# Shaping a minibinder for phage lambda Protein kil

The target is Protein kil from Escherichia phage lambda: MPLQGGLLLAALPNLYLNESPVNYVTDGNALSTYLISQESQRMDQTLMAIQTKFTIATFIGDEKMFREAVDAYKKWILILKLRSSKSIH

The starting design is a 64-residue minibinder: MSPAEVLALLQQIFGIIMRGMATGDYDRAINELKALEQEDRDNPLLKMLFRRALRFFARWVADR

This is the structural model for those sequences.
């Protein structure tokens, strides 16, 4: 008899591996690395969007768009500082 | 002239601006940009884009 789709289970090891490091947290090093990695991926996407806007604004000469990109980055830095302050306690 | 060179320059400029905003040392960031400008003389488009970014950023600093 034919096998029915269980082949997508091959993708689960990556998700399971992401959850497994949380269970081995010692003094926060492993957990901190995992959490920083997840937030870094989201922050990289946001930063890439800001960088793209900066690039376009400079290329087409749109100063308003340029200022919007710089202002967005300033706000993003403030968010990072607030999260860093909370994490340290 | 290649599109890759344009993107590399703009990434360099953005990096300098990001460091200036993170440290709050806007004068240093402007000086770093001016030093970078002297390195890039062979391409009129790159020179124009650089001067434009420098002008826009310097104005943002003055108006902030």
């Amino acid at each position: 008899m034919p096998l029915q789709g269980g082949l997508l289970l091959a993708a689960l090891p990556n998700l399971y591996l992401n959850e497994s490091p949380v269970n081995y947290v010692t003094d926060g090093n492993a957990l901190s690395t995992y959490l920083i990695s997840q937030e870094s991926q989201r922050m990289d996407q946001t930063l890439m969007a800001i960088q793209t806007k900066f690039t376009i604004a400079t290329f087409i000469g749109d100063e308003k768009m340029f200022r919007e990109a710089v202002d967005a980055y300033k706000k993003w830095i403030l968010i990072l500082k607030l999260r860093s302050s909370k994490s340290i306690h | 002239m290649s599109p890759a060179e344009v993107l590399a320059l703009l990434q360099q400029i953005f990096g300098i601006i990001m460091r200036g905003m993170a440290t709050g040392d806007y004068d240093r960031a402007i000086n770093e940009l001016k030093a970078l400008e002297q390195e890039d003389r062979d391409n009129p488009l790159l020179k124009m884009l650089f001067r434009r970014a420098l002008r826009f950023f310097a104005r943002w600093v003055a108006d902030r």

Every structure and outcome here is a computed prediction, with nothing measured in the laboratory.

## The aromatic ring on binder helix 3

Binder Phe56 rests against target Gly61, Asp62, Glu63 and Phe66. Rank F56N against the starting design, our incumbent: which is predicted to bind more strongly?

The incumbent is. Asn56 keeps target Glu63 and Phe66 but loses the loop residues Gly61 and Asp62, and the salt bridge from binder Asp63 to target Arg67 disappears. A small amide probably cannot cover the same surface.

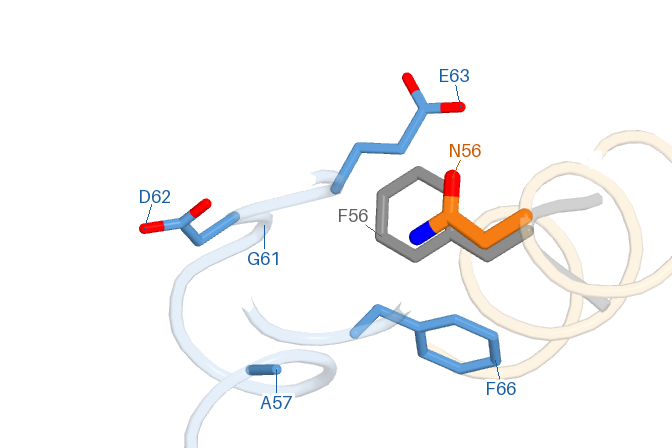
F56N near target Gly61, Asp62, Glu63 and Phe66, with the old side chain gray, the new one orange and target residues blue. In every panel, a dashed line is a polar contact in that particular model; the description keeps to bonds found in a majority of the models.

Now change that same ring with F56H, and add L7Q where binder Leu7 has no steady partner. Does the pair help or hurt?

It hurts predicted binding. Gln7 finds no partner either, while His56 retains target Gly61, Glu63 and Phe66 but loses Asp62. The smaller, more polar ring is the likelier cause, though this step does not isolate it.

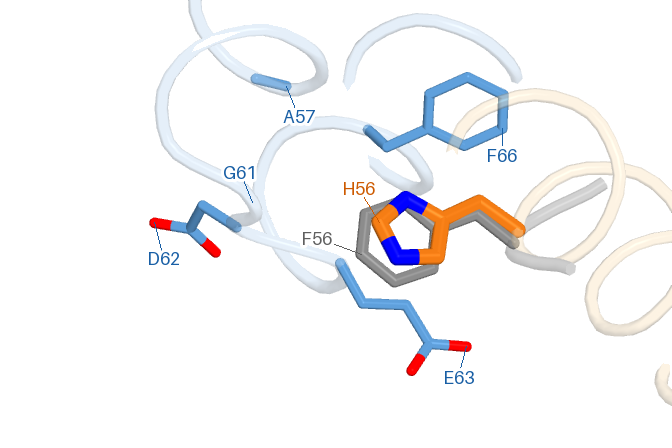
F56H beside target Gly61, Asp62, Glu63 and Phe66.

## Along binder helix 1

Binder Leu10 lies against target Thr58. What's the verdict on L10S?

Neutral: modelled binding is unchanged, and the incumbent stays. Ser10 hydrogen-bonds to target Thr55, and binder Gln11 to the target backbone at Leu8 and Ala11. These polar gains may offset lost packing.

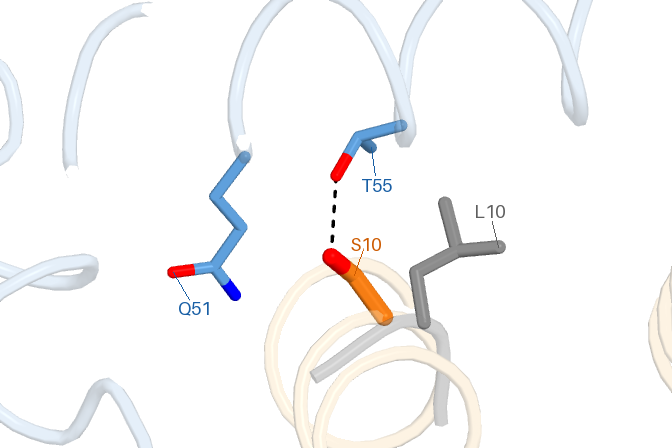
L10S near target Gln51 and Thr55, with the old binder laid onto the new pose.

Binder Ile17 touches target Phe54. Which should bind more strongly, I17H or the incumbent?

The prediction favors the incumbent. His17 meets target Phe66 instead of Phe54, and binder Phe57 loses its own contact with Phe66. In this setting, the imidazole seems to disturb the hydrophobic packing.

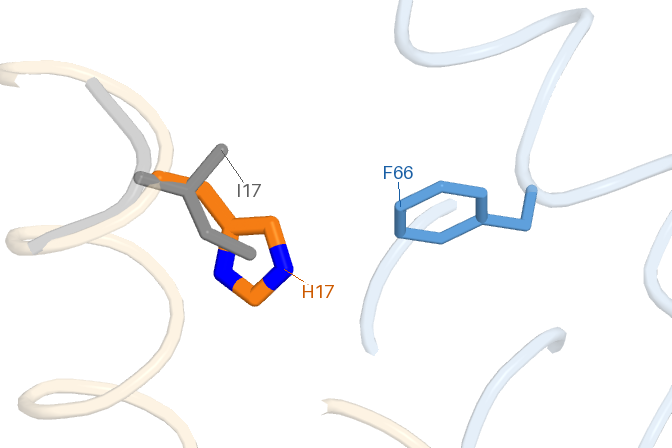
I17H beside target Phe66, with the old binder superimposed on the new pose.

Suppose I17H comes with L7Q and M21L, the latter replacing a methionine that touches target Val70, Tyr73 and Lys74. Does the combination help or hurt?

Neither, by prediction, so it is set aside. The pose shifts: His17 touches both target Phe54 and Phe66, Leu21 keeps target Val70 and Tyr73, and Gln7 reaches target Leu15. The companions apparently offset the histidine's cost, but we cannot divide the credit.

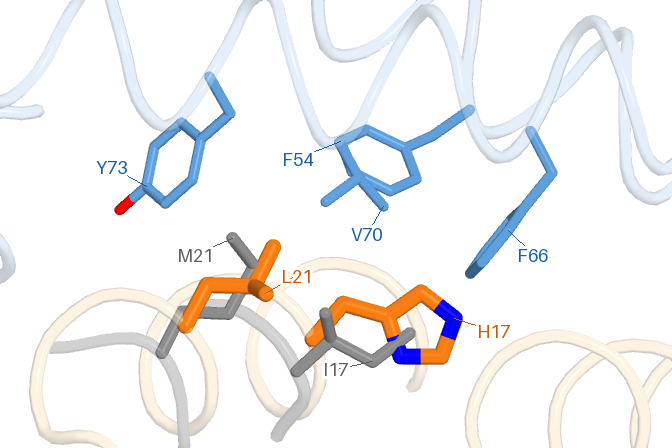
M21L and I17H among target Phe54, Phe66, Val70 and Tyr73, with the old binder overlaid on the new pose.

Binder Gln11 grazes target Gln51, and binder Met18 leans on target Tyr73. What's the verdict on Q11N with M18Q?

Computed binding is about the same, and neither is kept. Asn11 hydrogen-bonds to target Gln51, while Gln18 hydrogen-bonds to target Tyr73 and touches Leu47. Such bonds may only repay the cost of taking polar groups out of water.

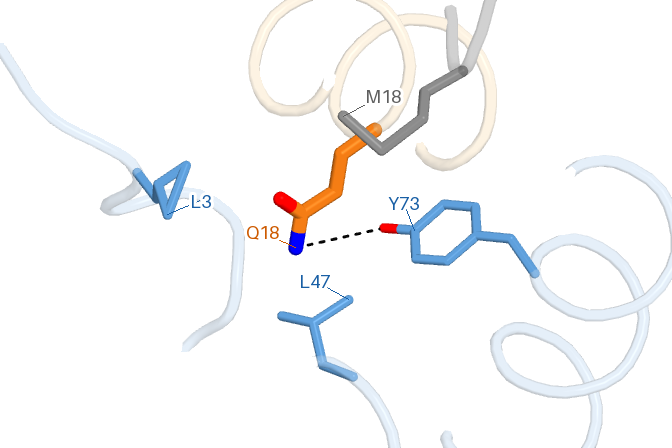
M18Q with target Leu3, Leu47 and Tyr73.

Both binder methionines, Met18 and Met21, touch target Tyr73, while binder Arg59 forms a salt bridge with target Glu63. How do M18V, M21S and R59N together rank against the incumbent?

The two designs look equivalent in the model, so the incumbent remains. Val18 touches target Val22 and Tyr73, Ser21 keeps only target Lys74, and Asn59 hydrogen-bonds to target Glu63. New packing by binder Phe14 and Ile17 may compensate for the shorter side chains.

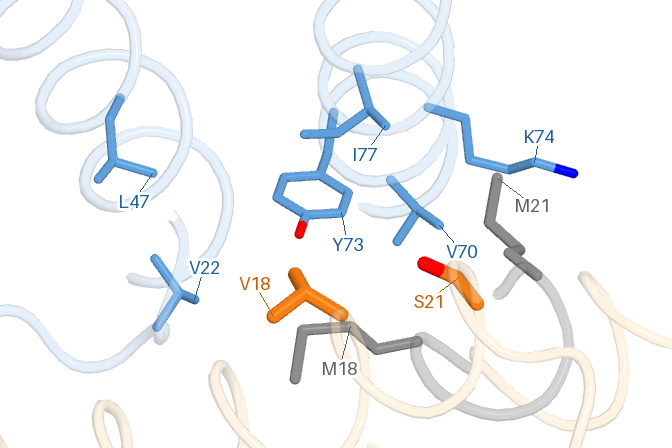
M21S and M18V near target Val22, Val70, Tyr73 and Lys74.

## Large side chains on binder helices 1 and 3

Binder Phe14 sits against target Ile50, Gln51 and Phe54. Binder Trp60 covers target Arg67, Val70 and Lys74 and hydrogen-bonds to Asp71. Do F14Y and W60N, joined by M18H beside target Tyr73, help or hurt?

They hurt predicted binding badly. No reliable pose emerges, so there are no new contacts to interpret. Losing the broad indole could matter, but so could either change on helix 1.

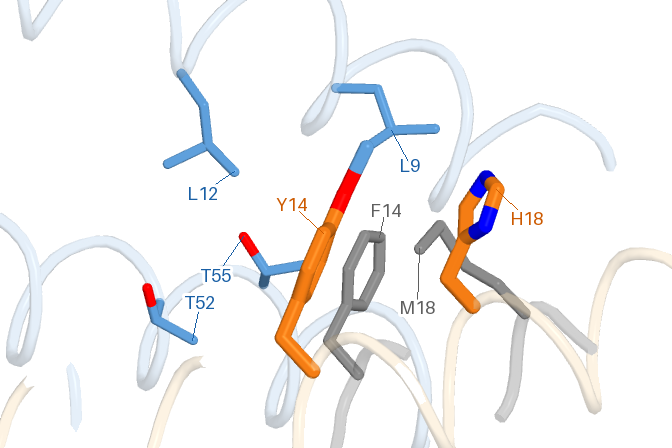
F14Y and M18H with target Leu9, Leu12, Thr52 and Thr55, the old binder laid onto the new pose.

What if F14A removes that phenyl ring, alongside L7Q at an unengaged position and Q11N at the fringe of target Gln51? What's the verdict?

Favorable: predicted binding improves, and all three substitutions enter the new incumbent. Ala14 keeps only target Phe54, while Gln7 and Asn11 merely brush the target. Elsewhere, binder Leu10 gains target Phe59, binder Ile17 gains target Phe66, and binder Met18 gains target Ile50. Removing bulk may let these neighbors settle closer, although F14A is never tested alone.

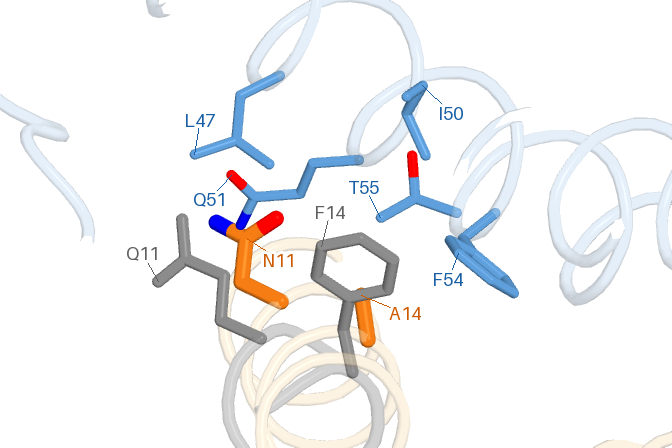
F14A and Q11N near target Ile50, Gln51, Phe54 and Thr55.

Binder Phe56 still spans target Gly61, Asp62, Glu63 and Phe66, and binder Arg59 still pairs with Glu63. Rank F56Y plus R59S against the new incumbent: which is stronger?

Neither has a predicted edge, and the incumbent stands. Tyr56 keeps the ring's contacts and hydrogen-bonds to the backbone of target Gly61. Ser59 trades the salt bridge for a hydrogen bond to target Arg67. Tyrosine plausibly supplies the coverage that asparagine and histidine lack.

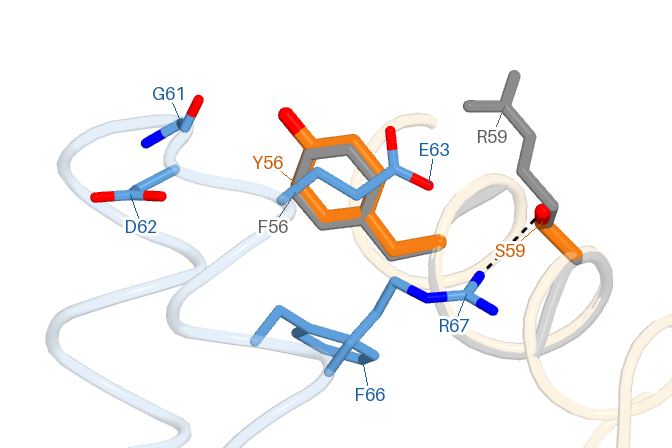
F56Y and R59S near target Gly61, Glu63, Phe66 and Arg67, with the old binder overlaid on the new pose.

## Around binder position 18

Binder Met18 now touches target Leu47, Ile50, Gln51, Phe54 and Tyr73, with a backbone hydrogen bond to Tyr73. Does M18N help or hurt?

It hurts greatly in the prediction, leaving no dependable pose. Glutamine and valine were tolerated in combinations that retained binder Phe14. With that ring gone, the long, nonpolar methionine probably fills space that asparagine cannot.

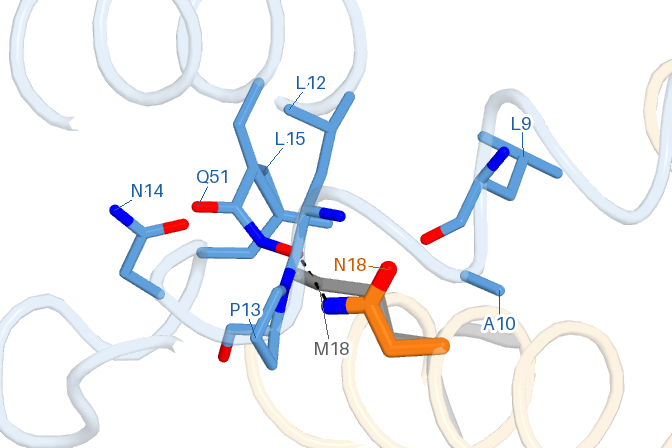
M18N with target Leu9, Leu12, Leu15 and Gln51, the old binder superimposed on the new pose.

M18A trims the same methionine, while R59D reverses the charge facing target Glu63. What's the verdict?

Unfavorable, with much weaker predicted binding and no trustworthy placement. Alanine may leave a cavity and aspartate may repel the target's glutamate, but the two effects cannot be separated.

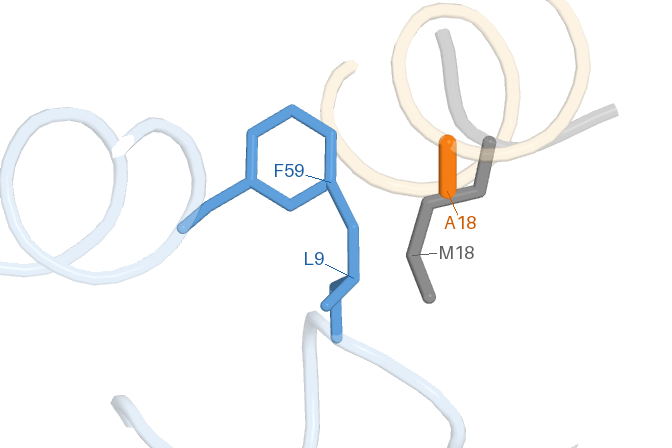
M18A with target Leu9 and Phe59, the old binder laid onto the new pose.

Binder Asn11 skims target Gln51 and Thr55, and binder Asp63 pairs with target Arg67. Combine N11D and D63R with M18H at the well-packed methionine: which ranks higher, variant or incumbent?

The incumbent is predicted to bind far more strongly, and the variant finds no convincing pose. Losing the methionine could be enough, and binder Arg63 may also repel target Arg67.

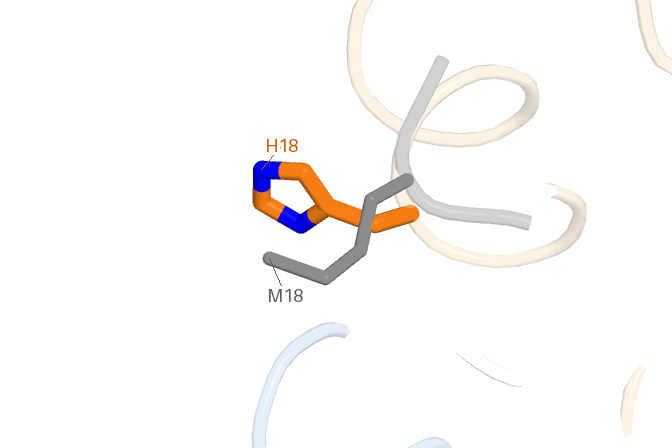
M18H, with the old binder overlaid on the new pose and no target residue close enough to draw.

## Facing target Phe54 and Phe66

Binder Ile17 now touches target Phe54 and Phe66, while binder Arg64, in the terminal loop, has no steady partner. Does I17H with R64Q help or hurt?

It helps modelled binding, and both substitutions join the incumbent. His17 keeps target Phe66, Gln64 grazes target Lys74, and binder Met21 gains target Phe54. Binder Arg59 adds a backbone hydrogen bond to target Arg67. Since I17H alone hurt the starting design, the altered helix 1 or Gln64 presumably makes the difference; the contacts do not settle which.

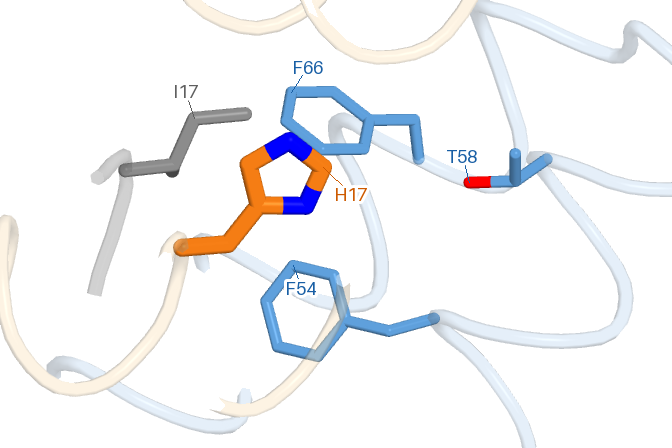
I17H among target Phe54, Thr58 and Phe66.

Binder Met21 now lies against target Phe54, Phe66, Val70 and Tyr73. What's the verdict on M21L?

Favorable: binding is expected to improve, and the substitution is kept. Leu21 gives up target Phe66 but holds the rest, and binder His17 now touches both target phenylalanines. The shorter, branched leucine may leave the histidine room to fit.

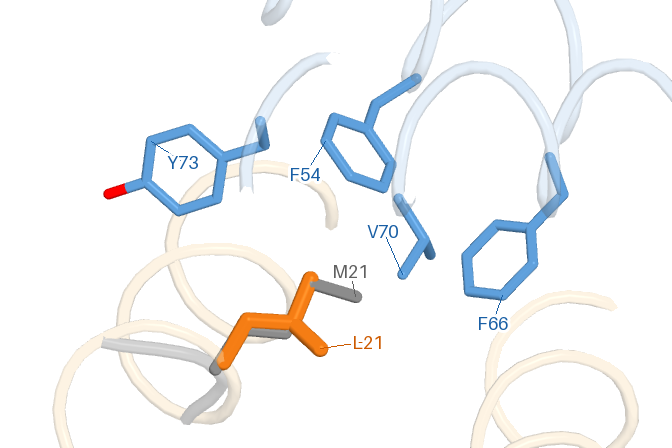
M21L against target Phe54, Phe66, Val70 and Tyr73.

## The whole interface

The best design carries L7Q, Q11N, F14A, I17H, M21L and R64Q. Its modelled interface is confident, and it is predicted to bind far better than the start.

Its sequence is: MSPAEVQALLNQIAGIHMRGLATGDYDRAINELKALEQEDRDNPLLKMLFRRALRFFARWVADQ

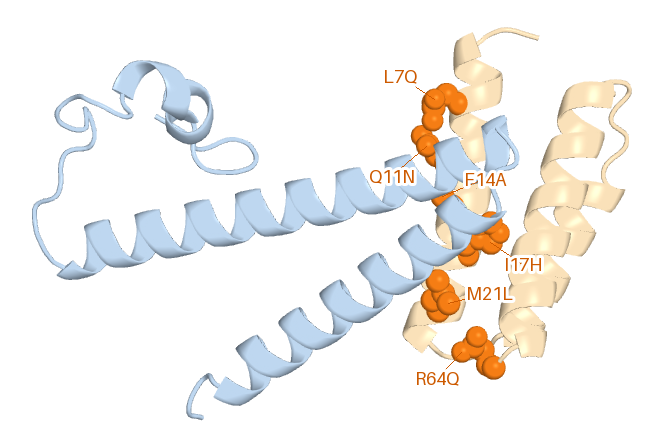
The final complex, with the target pale blue, the binder pale orange and side chains that differ from the start as orange spheres.

So what does this target want? On binder helix 1, the predictions favor side chains that fit together over target Phe54, Phe66, Val70 and Tyr73: a small residue at 14, a long nonpolar methionine at 18 and leucine at 21. Histidine at 17 suits this setting but is costly alone in the starting design. Binder Leu10 covers target Thr55, Thr58 and Phe59, though serine is tolerated there in the starting design.

On helix 3, they favor phenylalanine, or perhaps tyrosine, at 56, against the target loop at Gly61 and Asp62. Binder Leu49 and Arg52 hold target Thr58 and Phe59, and binder Phe57 meets target Phe66, all untested by substitution. The best design also retains Trp60 over target Arg67 and Val70, with binder Arg59 and Asp63 opposite target Glu63 and Arg67 respectively. Neutral polar residues at 59 are tolerated in combination.

The predictions argue against small polar residues at binder position 56 and against replacing Met18 once position 14 is small. Charge reversals at 59 or 63 and loss of Trp60 also look risky, though each appears only alongside a change at 18. Extra hydrogen bonds often leave predicted binding unchanged, so the fit among neighboring side chains seems the better guide.